The target was a bacterial CdiA-CT RNase A domain-containing protein from Enterobacterales.

Target sequence: MSSTFKNLNVAESVISRAIYYKRANIKSLLGGGNRGGRLTIVYPAGQEIGYGFSRGSTQRISMRSVRIVIELKEYNGKPYYILTAFPTP

Starting minibinder sequence: MSVKEEVEELKKFMKEDKEKLLKKIKKVKDPIEMLEHLIIYMMGESDKIEFVLEKVLKEKDGEKEIEELKKLMEENKKFVEKVLEKIVEKLKAQ

The predicted pose of the binder on its target:
Amino acid sequence: MSSTFKNLNVAESVISRAIYYKRANIKSLLGGGNRGGRLTIVYPAGQEIGYGFSRGSTQRISMRSVRIVIELKEYNGKPYYILTAFPTP
Amino acid sequence: MSVKEEVEELKKFMKEDKEKLLKKIKKVKDPIEMLEHLIIYMMGESDKIEFVLEKVLKEKDGEKEIEELKKLMEENKKFVEKVLEKIVEKLKAQ
Repeated sequence: MSSTFKNLNVAESVISRAIYYKRANIKSLLGGGNRGGRLTIVYPAGQEIGYGFSRGSTQRISMRSVRIVIELKEYNGKPYYILTAFPTP
Repeated sequence: MSVKEEVEELKKFMKEDKEKLLKKIKKVKDPIEMLEHLIIYMMGESDKIEFVLEKVLKEKDGEKEIEELKKLMEENKKFVEKVLEKIVEKLKAQ
């Protein structure tokens, strides 16, 4: 599935709200040592914020939530971060 | 517009967007707000890169432009990692 936001202003608004909503968990993950972990934020916006397509379909799917994934991982003993954000149904 | 011109324009926009992000982060004190700006930057660049990549993939002889896009993506990944590390440092200092 691929998805995109309707426009930049909508993306800024919903991402800001999602990040603020989970700010304590974000601080715990990123500020709490090198223990590793994954935080998935799914924030319902209460309105359409984007659209997408399921695999093999041309029909648009209304996206009403944002998914943000923050992950602290390890590679060859060295920590690194993965950060992604996109609209979901 | 040619795919070569699309890639060059993309490079210009990405450079400008990095400068804008760094200015926004300097004005903000809260590391969580800095993270908001970083995520928005990442999504905007992803959209621009995908737009240009789709055009380059349709080009008969676009192999050179594909390599340039890969380089831009790697450079952007490293930039994002550096900014995120700074944000994490500020979080730990709180």

All structures and binding effects described here were computed, not measured.

Compared with the starting sequence, the design carrying V88E showed a predicted loss of affinity. Val88, on binder helix 3, had rested against target Leu30 and Tyr81, and the mutant could not be placed reliably. A carboxylate was probably ill suited to this nonpolar patch.

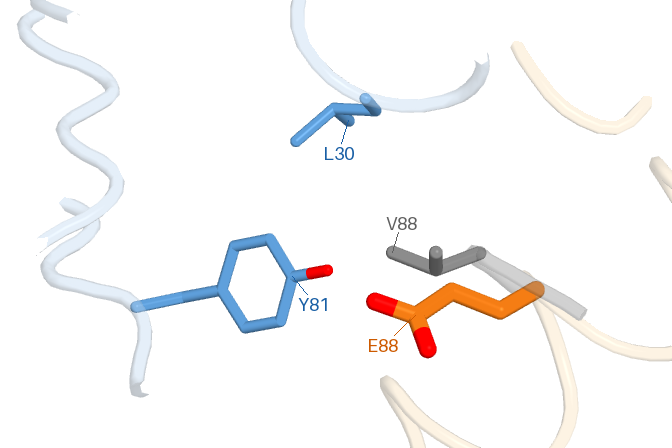
V88E overlaid on the parent pose near Leu30 and Tyr81, with the old side chain gray, the new one orange and target residues blue. In every panel, a dashed line is a polar contact in that particular model; the discussion ignores those that don't recur across predictions.

When I39L/I40E/V88Y was introduced, predicted binding went down. On binder helix 2, Ile39 had contacted target Ile15, Ile19 and Leu83, and Ile40 had contacted Glu12 and Ile15. No dependable complex emerged. Charge repulsion from target Glu12 or crowding by binder Tyr88 may have contributed, but the mutations were not separated.

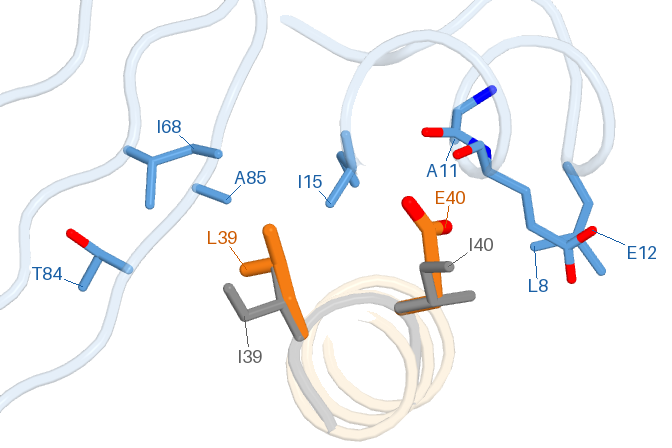
I39L and I40E overlaid on the parent pose near target Glu12, Ile15 and Ala85.

After E36Y/I40G, the binder was predicted to hold the target more loosely than the parent sequence did. Binder Glu36 had hydrogen-bonded to target Ser16 and lain against Ile19, and the mutant's position was uncertain. Either replacing that carboxylate with a ring or removing the Ile40 side chain could have been responsible.

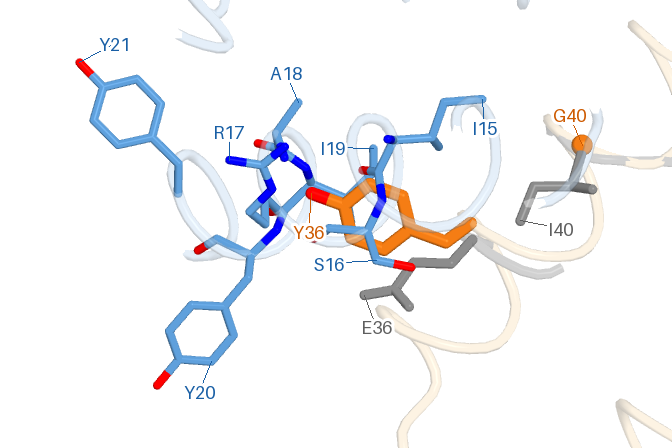
E36Y and I40G overlaid on the parent pose near target Ile15, Ser16 and Ile19.

The design carrying M42D showed a gain in computed affinity and became the parent sequence. Met42, on helix 2, had leaned on target Leu83, which the shorter aspartate only grazed. Neighboring binder Met43 meanwhile exchanged target Ala85 for Ala11. The site apparently did not need a large hydrophobic side chain, although these contacts did not explain the gain.

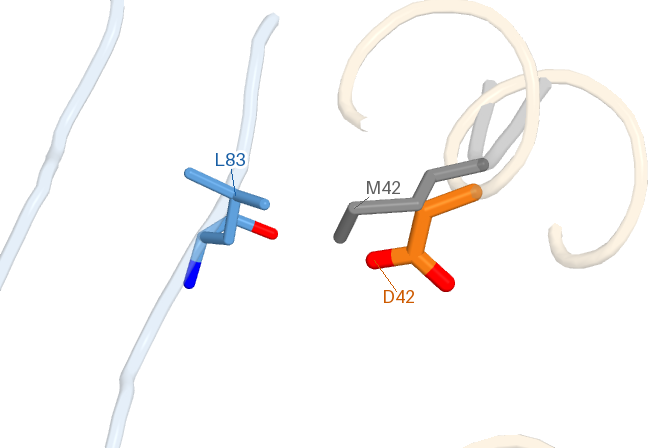
M42D beside target Leu83.

With D42L, predicted binding fell sharply. The light contact of binder Asp42 with target Leu83 gave way to an unresolved binding mode. Since both methionine and leucine fared worse than aspartate, the position seemed to prefer a short, polar group despite its nonpolar neighbor.

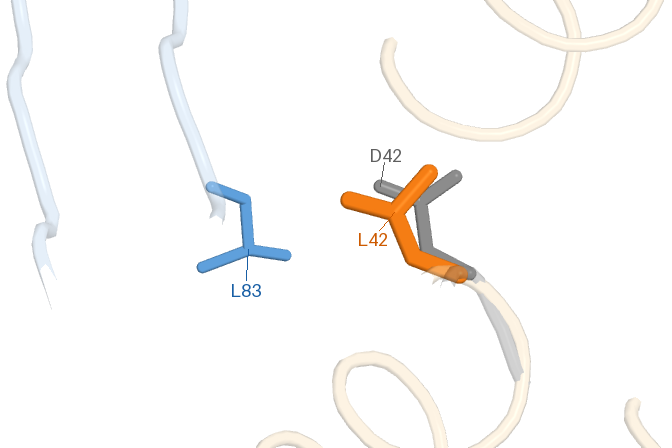
D42L overlaid on the parent pose beside target Leu83.

After L35K, the modelled hold on the target was far weaker than that of the parent sequence. Leu35, on helix 2, had bridged target Ile26 and Leu83, and the mutant had no trustworthy placement. Burying a charged amine between these aliphatic residues would probably have been costly.

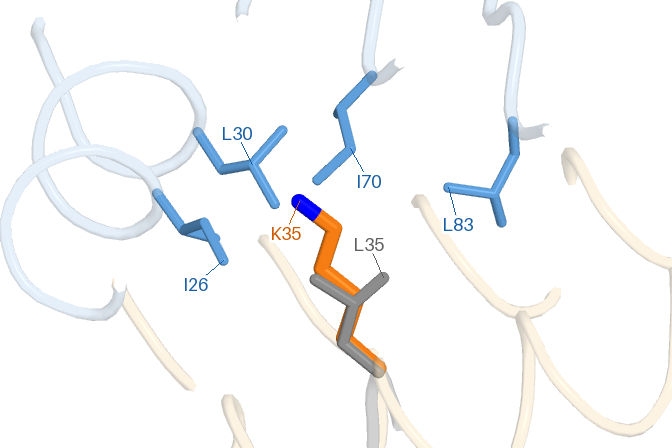
L35K overlaid on the parent pose near target Ile26, Leu30, Ile70 and Leu83.

Relative to the parent sequence, K77V brought a predicted loss of affinity. Neither lysine nor valine at this helix 3 position contacted the target consistently, but binder Met43 lost its contact with target Ile15. The effect may have been indirect, as valine favors helices less than lysine does.

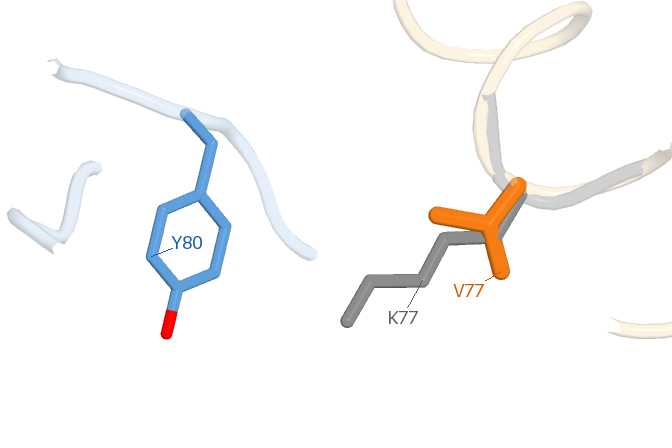
K77V with target Tyr80.

When I32S/E36D was made, computed binding dropped steeply. Ile32, on helix 2, had nestled against target Arg23, Ile26 and Lys27, while binder Glu36 had reached Ser16. The mutant could not be docked with confidence. Serine offered less nonpolar surface and aspartate less reach, and either could have mattered.

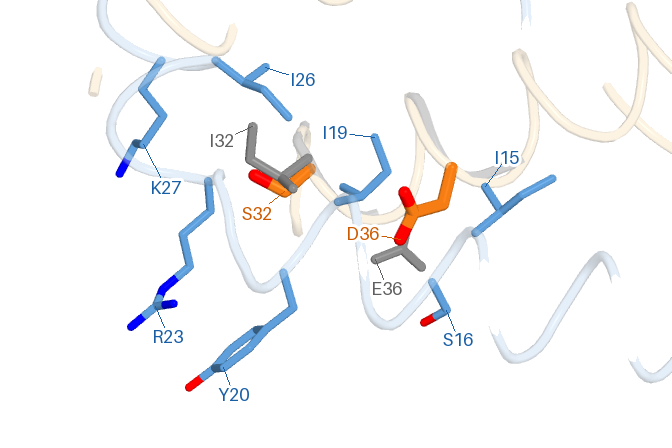
I32S and E36D overlaid on the parent pose near target Ser16, Ile19, Arg23, Ile26 and Lys27.

After I32R, the binder was expected to grip the target far more loosely. No reliable arrangement replaced the contacts of Ile32 with target Arg23, Ile26 and Lys27. Isoleucine had presumably suited Ile26 and the aliphatic stems of the basic residues, whereas arginine brought like charges together.

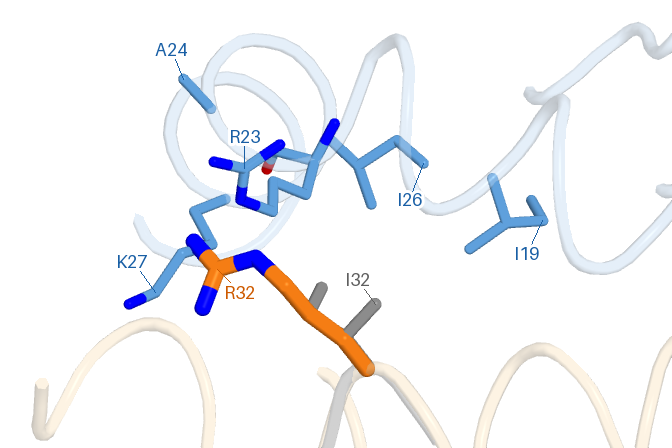
I32R overlaid on the parent pose near target Arg23, Ile26 and Lys27.

The design carrying E33D/L84F gained predicted affinity and was carried forward. On helix 2, Asp33 formed a salt bridge with target Arg23, where glutamate had made no lasting contact. On helix 3, Phe84 kept the leucine's contact with target Tyr81 and added Leu30 and Leu83. Charge pairing and broader nonpolar coverage could each have helped, outweighing the loss of binder Leu35, Ile39 and Met43 contacts with target Ile26, Ile19 and Ile15, respectively.

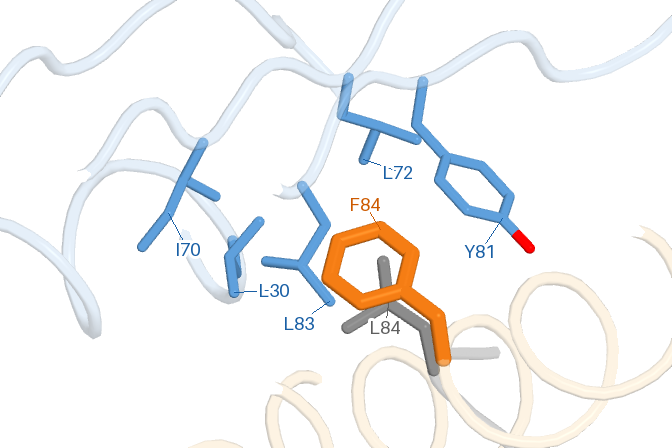
L84F among target Leu30, Ile70, Leu72, Tyr81 and Leu83.

With M43E/L91F, predicted binding went down markedly. Binder Met43 had lain against target Phe5 and Ala11, and Leu91, on helix 3, against Leu30. The mutant complex was poorly defined. A charge in the former nonpolar site or extra bulk at the latter may have disrupted it.

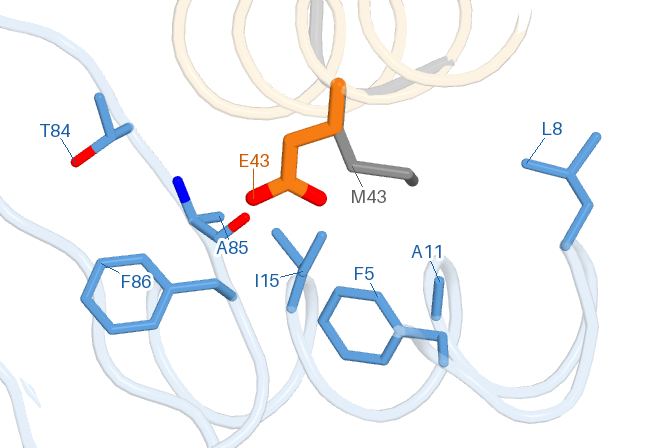
M43E overlaid on the parent pose near target Phe5, Leu8, Ala11 and Ile15.

After I32K/E85T/V88I, the modelled hold was much looser than that of the parent sequence, and no credible binding mode was found. Binder Glu85 had only brushed target Pro79 and Tyr81, and Val88 had contacted Leu30. Lys32 would have faced target Arg23 and Lys27, echoing I32R, although its effect was not isolated.

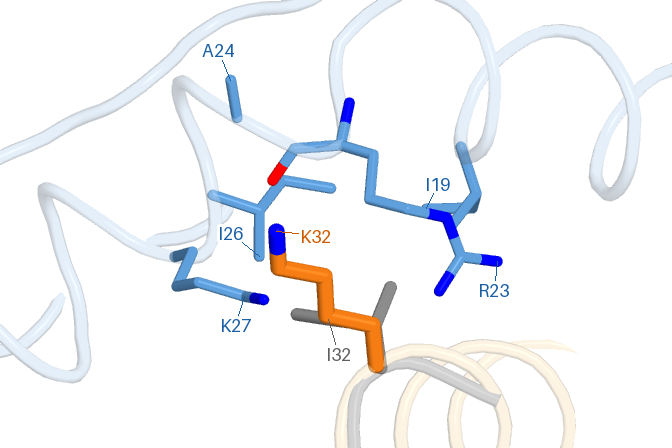
I32K overlaid on the parent pose near target Arg23, Ile26 and Lys27.

The design carrying L38M showed lower computed affinity. Leu38, on helix 2, had contacted target Leu83, whereas methionine met Tyr81 and the binder shifted. New contacts formed, including a hydrogen bond from binder Asp42 to Tyr81, but binder Leu35 and Met43 left target Leu83 and Phe5, respectively. The branched leucine had probably kept the helix better seated.

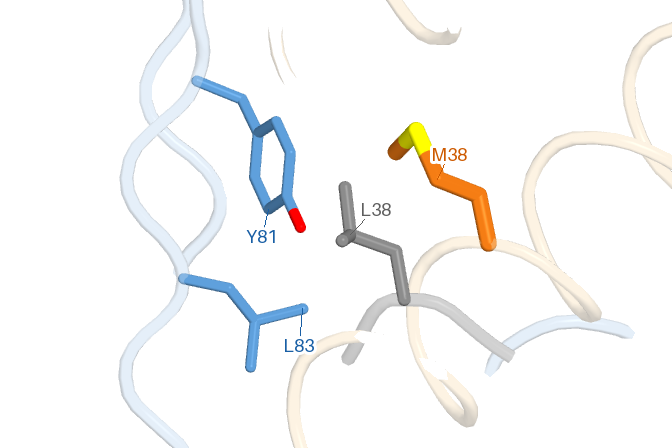
L38M with target Tyr81 and Leu83.

When L91A was introduced, predicted binding went up, and the mutation was retained. Alanine preserved the contact with target Leu30. That residue now met binder Leu35 instead of Phe84 and Val88, and Val88 reached target Leu72. The smaller side chain may have let helix 3 settle more favorably.

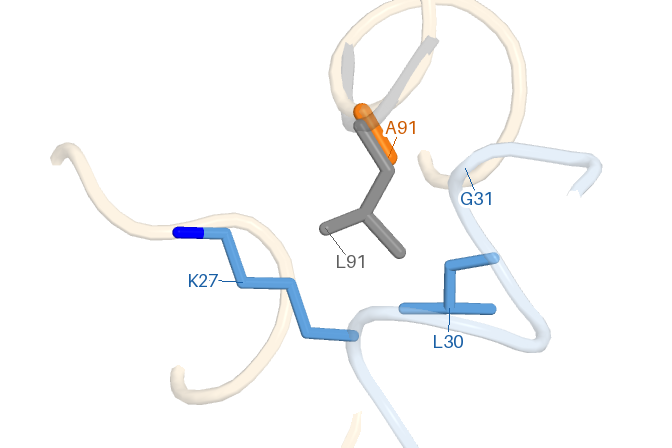
L91A near target Lys27, Leu30 and Gly31.

After D47S/F51K/K92R, the binder was predicted to hold the target more tightly, and this design became the parent sequence. Binder Lys92 had only skimmed target Leu30, but arginine hydrogen-bonded to its backbone and lay against Gly31, a plausible source of the gain. On helix 2, Ser47 lost the aspartate's faint contact with target Thr4, and position 51 had no persistent partner before or after. Binder Met43 regained target Ile15. No mutation could be credited individually.

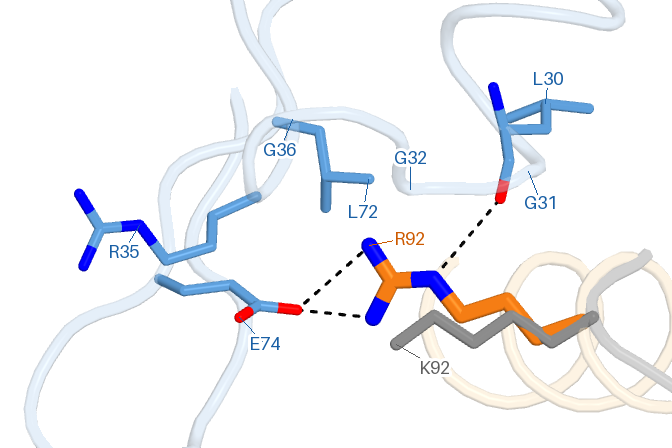
K92R near target Leu30, Gly31 and Gly32.

M43G gave a gain in predicted affinity and was kept. Binder Met43 had contacted target Phe5, Leu8, Ala11 and Ile15, whereas glycine only lightly met Phe5 and Ala85. However, binder Ile39 gained target Ile19 and Ile68, and Asp42 hydrogen-bonded to the backbone of target Ala85. Removing the side chain probably let helix 2 approach the target strand more closely.

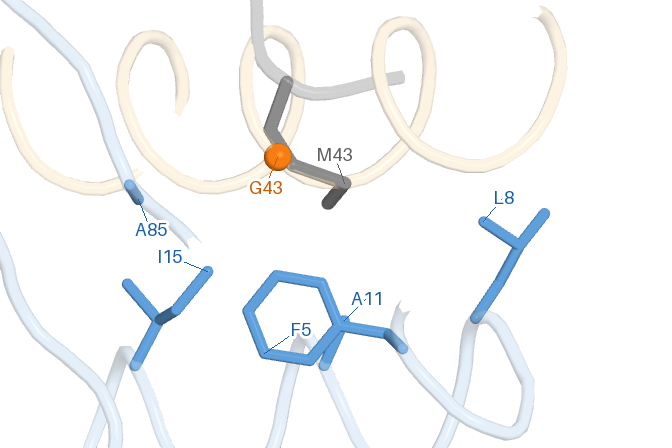
M43G near target Phe5, Leu8, Ala11, Ile15 and Ala85.

With E36R/S47D, computed binding fell substantially. Binder Arg36 kept the hydrogen bond to target Ser16 but lost Ile19. In the parent sequence, Ser47 had come to touch target Thr4 and hydrogen-bond to the Phe5 backbone, and aspartate did neither. Binder Asp42 also lost its bond to target Ala85, and Ile39 and Lys48 left target Ile68 and Leu8. Positive charge near target Arg23, loss of the serine hydroxyl, or both may have unseated helix 2.

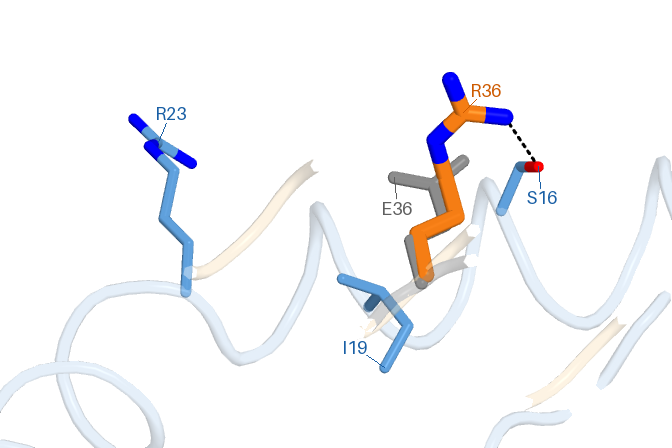
E36R near target Ser16, Ile19 and Arg23.

After I39A/E81S, the modelled hold on the target was tighter, and both mutations were retained. Binder Ala39 kept target Leu83 but gave up Ile15, Ile19 and Ile68. On helix 3, Ser81 hydrogen-bonded to the backbone of target Tyr81, which glutamate had scarcely reached. Binder Asp42 gained a hydrogen bond to target Thr84, and Phe84 and Glu85 gained target Leu30 and Pro79, while Val88 left Leu72. The smaller side chains may together have allowed a closer fit.

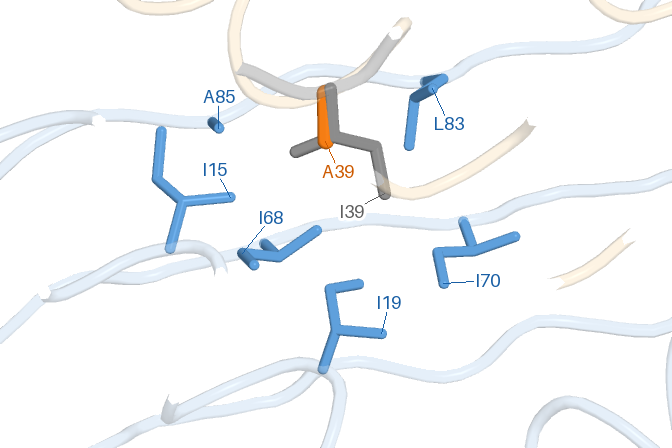
I39A near target Ile15, Ile19, Ile68 and Leu83.

The best design overall carried E33D/I39A/M42D/M43G/D47S/F51K/E81S/L84F/L91A/K92R. It was predicted to bind far better than the starting sequence, with a confidently modelled interface.

Final sequence: MSVKEEVEELKKFMKEDKEKLLKKIKKVKDPIDMLEHLAIYDGGESSKIEKVLEKVLKEKDGEKEIEELKKLMEENKKFVSKVFEKIVEKARAQ

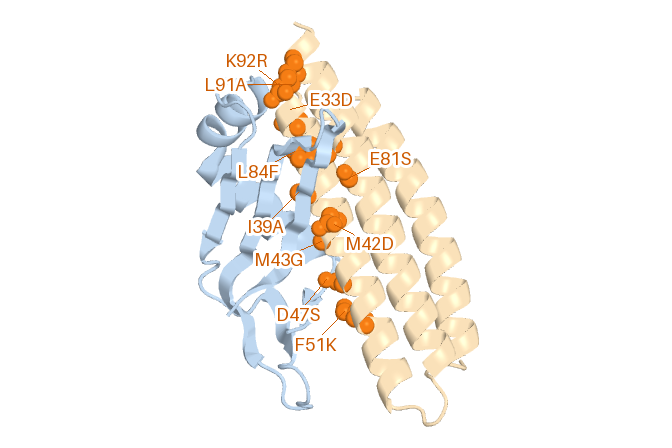
The final complex, with the target pale blue, the binder pale orange and side chains differing from the start as orange spheres.

The predictions favored a hydrophobic core formed by binder Ile32, Leu35, Leu38, Phe84 and Val88 against the target surface around Ile26, Leu30, Tyr81 and Leu83, with Ile40 covering target Ile15. They also favored small residues at binder positions 43 and 91, and possibly 39, which seemed to let the helices sit closer.

Around this core, the favored side chains were polar. Binder Asp30 and Asp33 paired with target Arg23, Glu36 bonded to Ser16, and Glu54 engaged Tyr51 and Arg60. Binder Asp42 and Lys77 bonded to target Thr84, while Asp42, Ser47, Lys51, Ser81 and Arg92 bonded to the target backbone. Of these positions, only 42 and 77 were mutated alone, so support for the others was less direct.

The predictions argued against positive charge at binder positions 32 and 35, glutamate at 88, methionine at 38, valine at 77, and leucine or methionine at 42. Less certainly, because these mutations came in combinations, they discouraged replacing binder Glu36, Ile40 or Ser47, placing a charge at 43, or adding bulk at 88 or 91.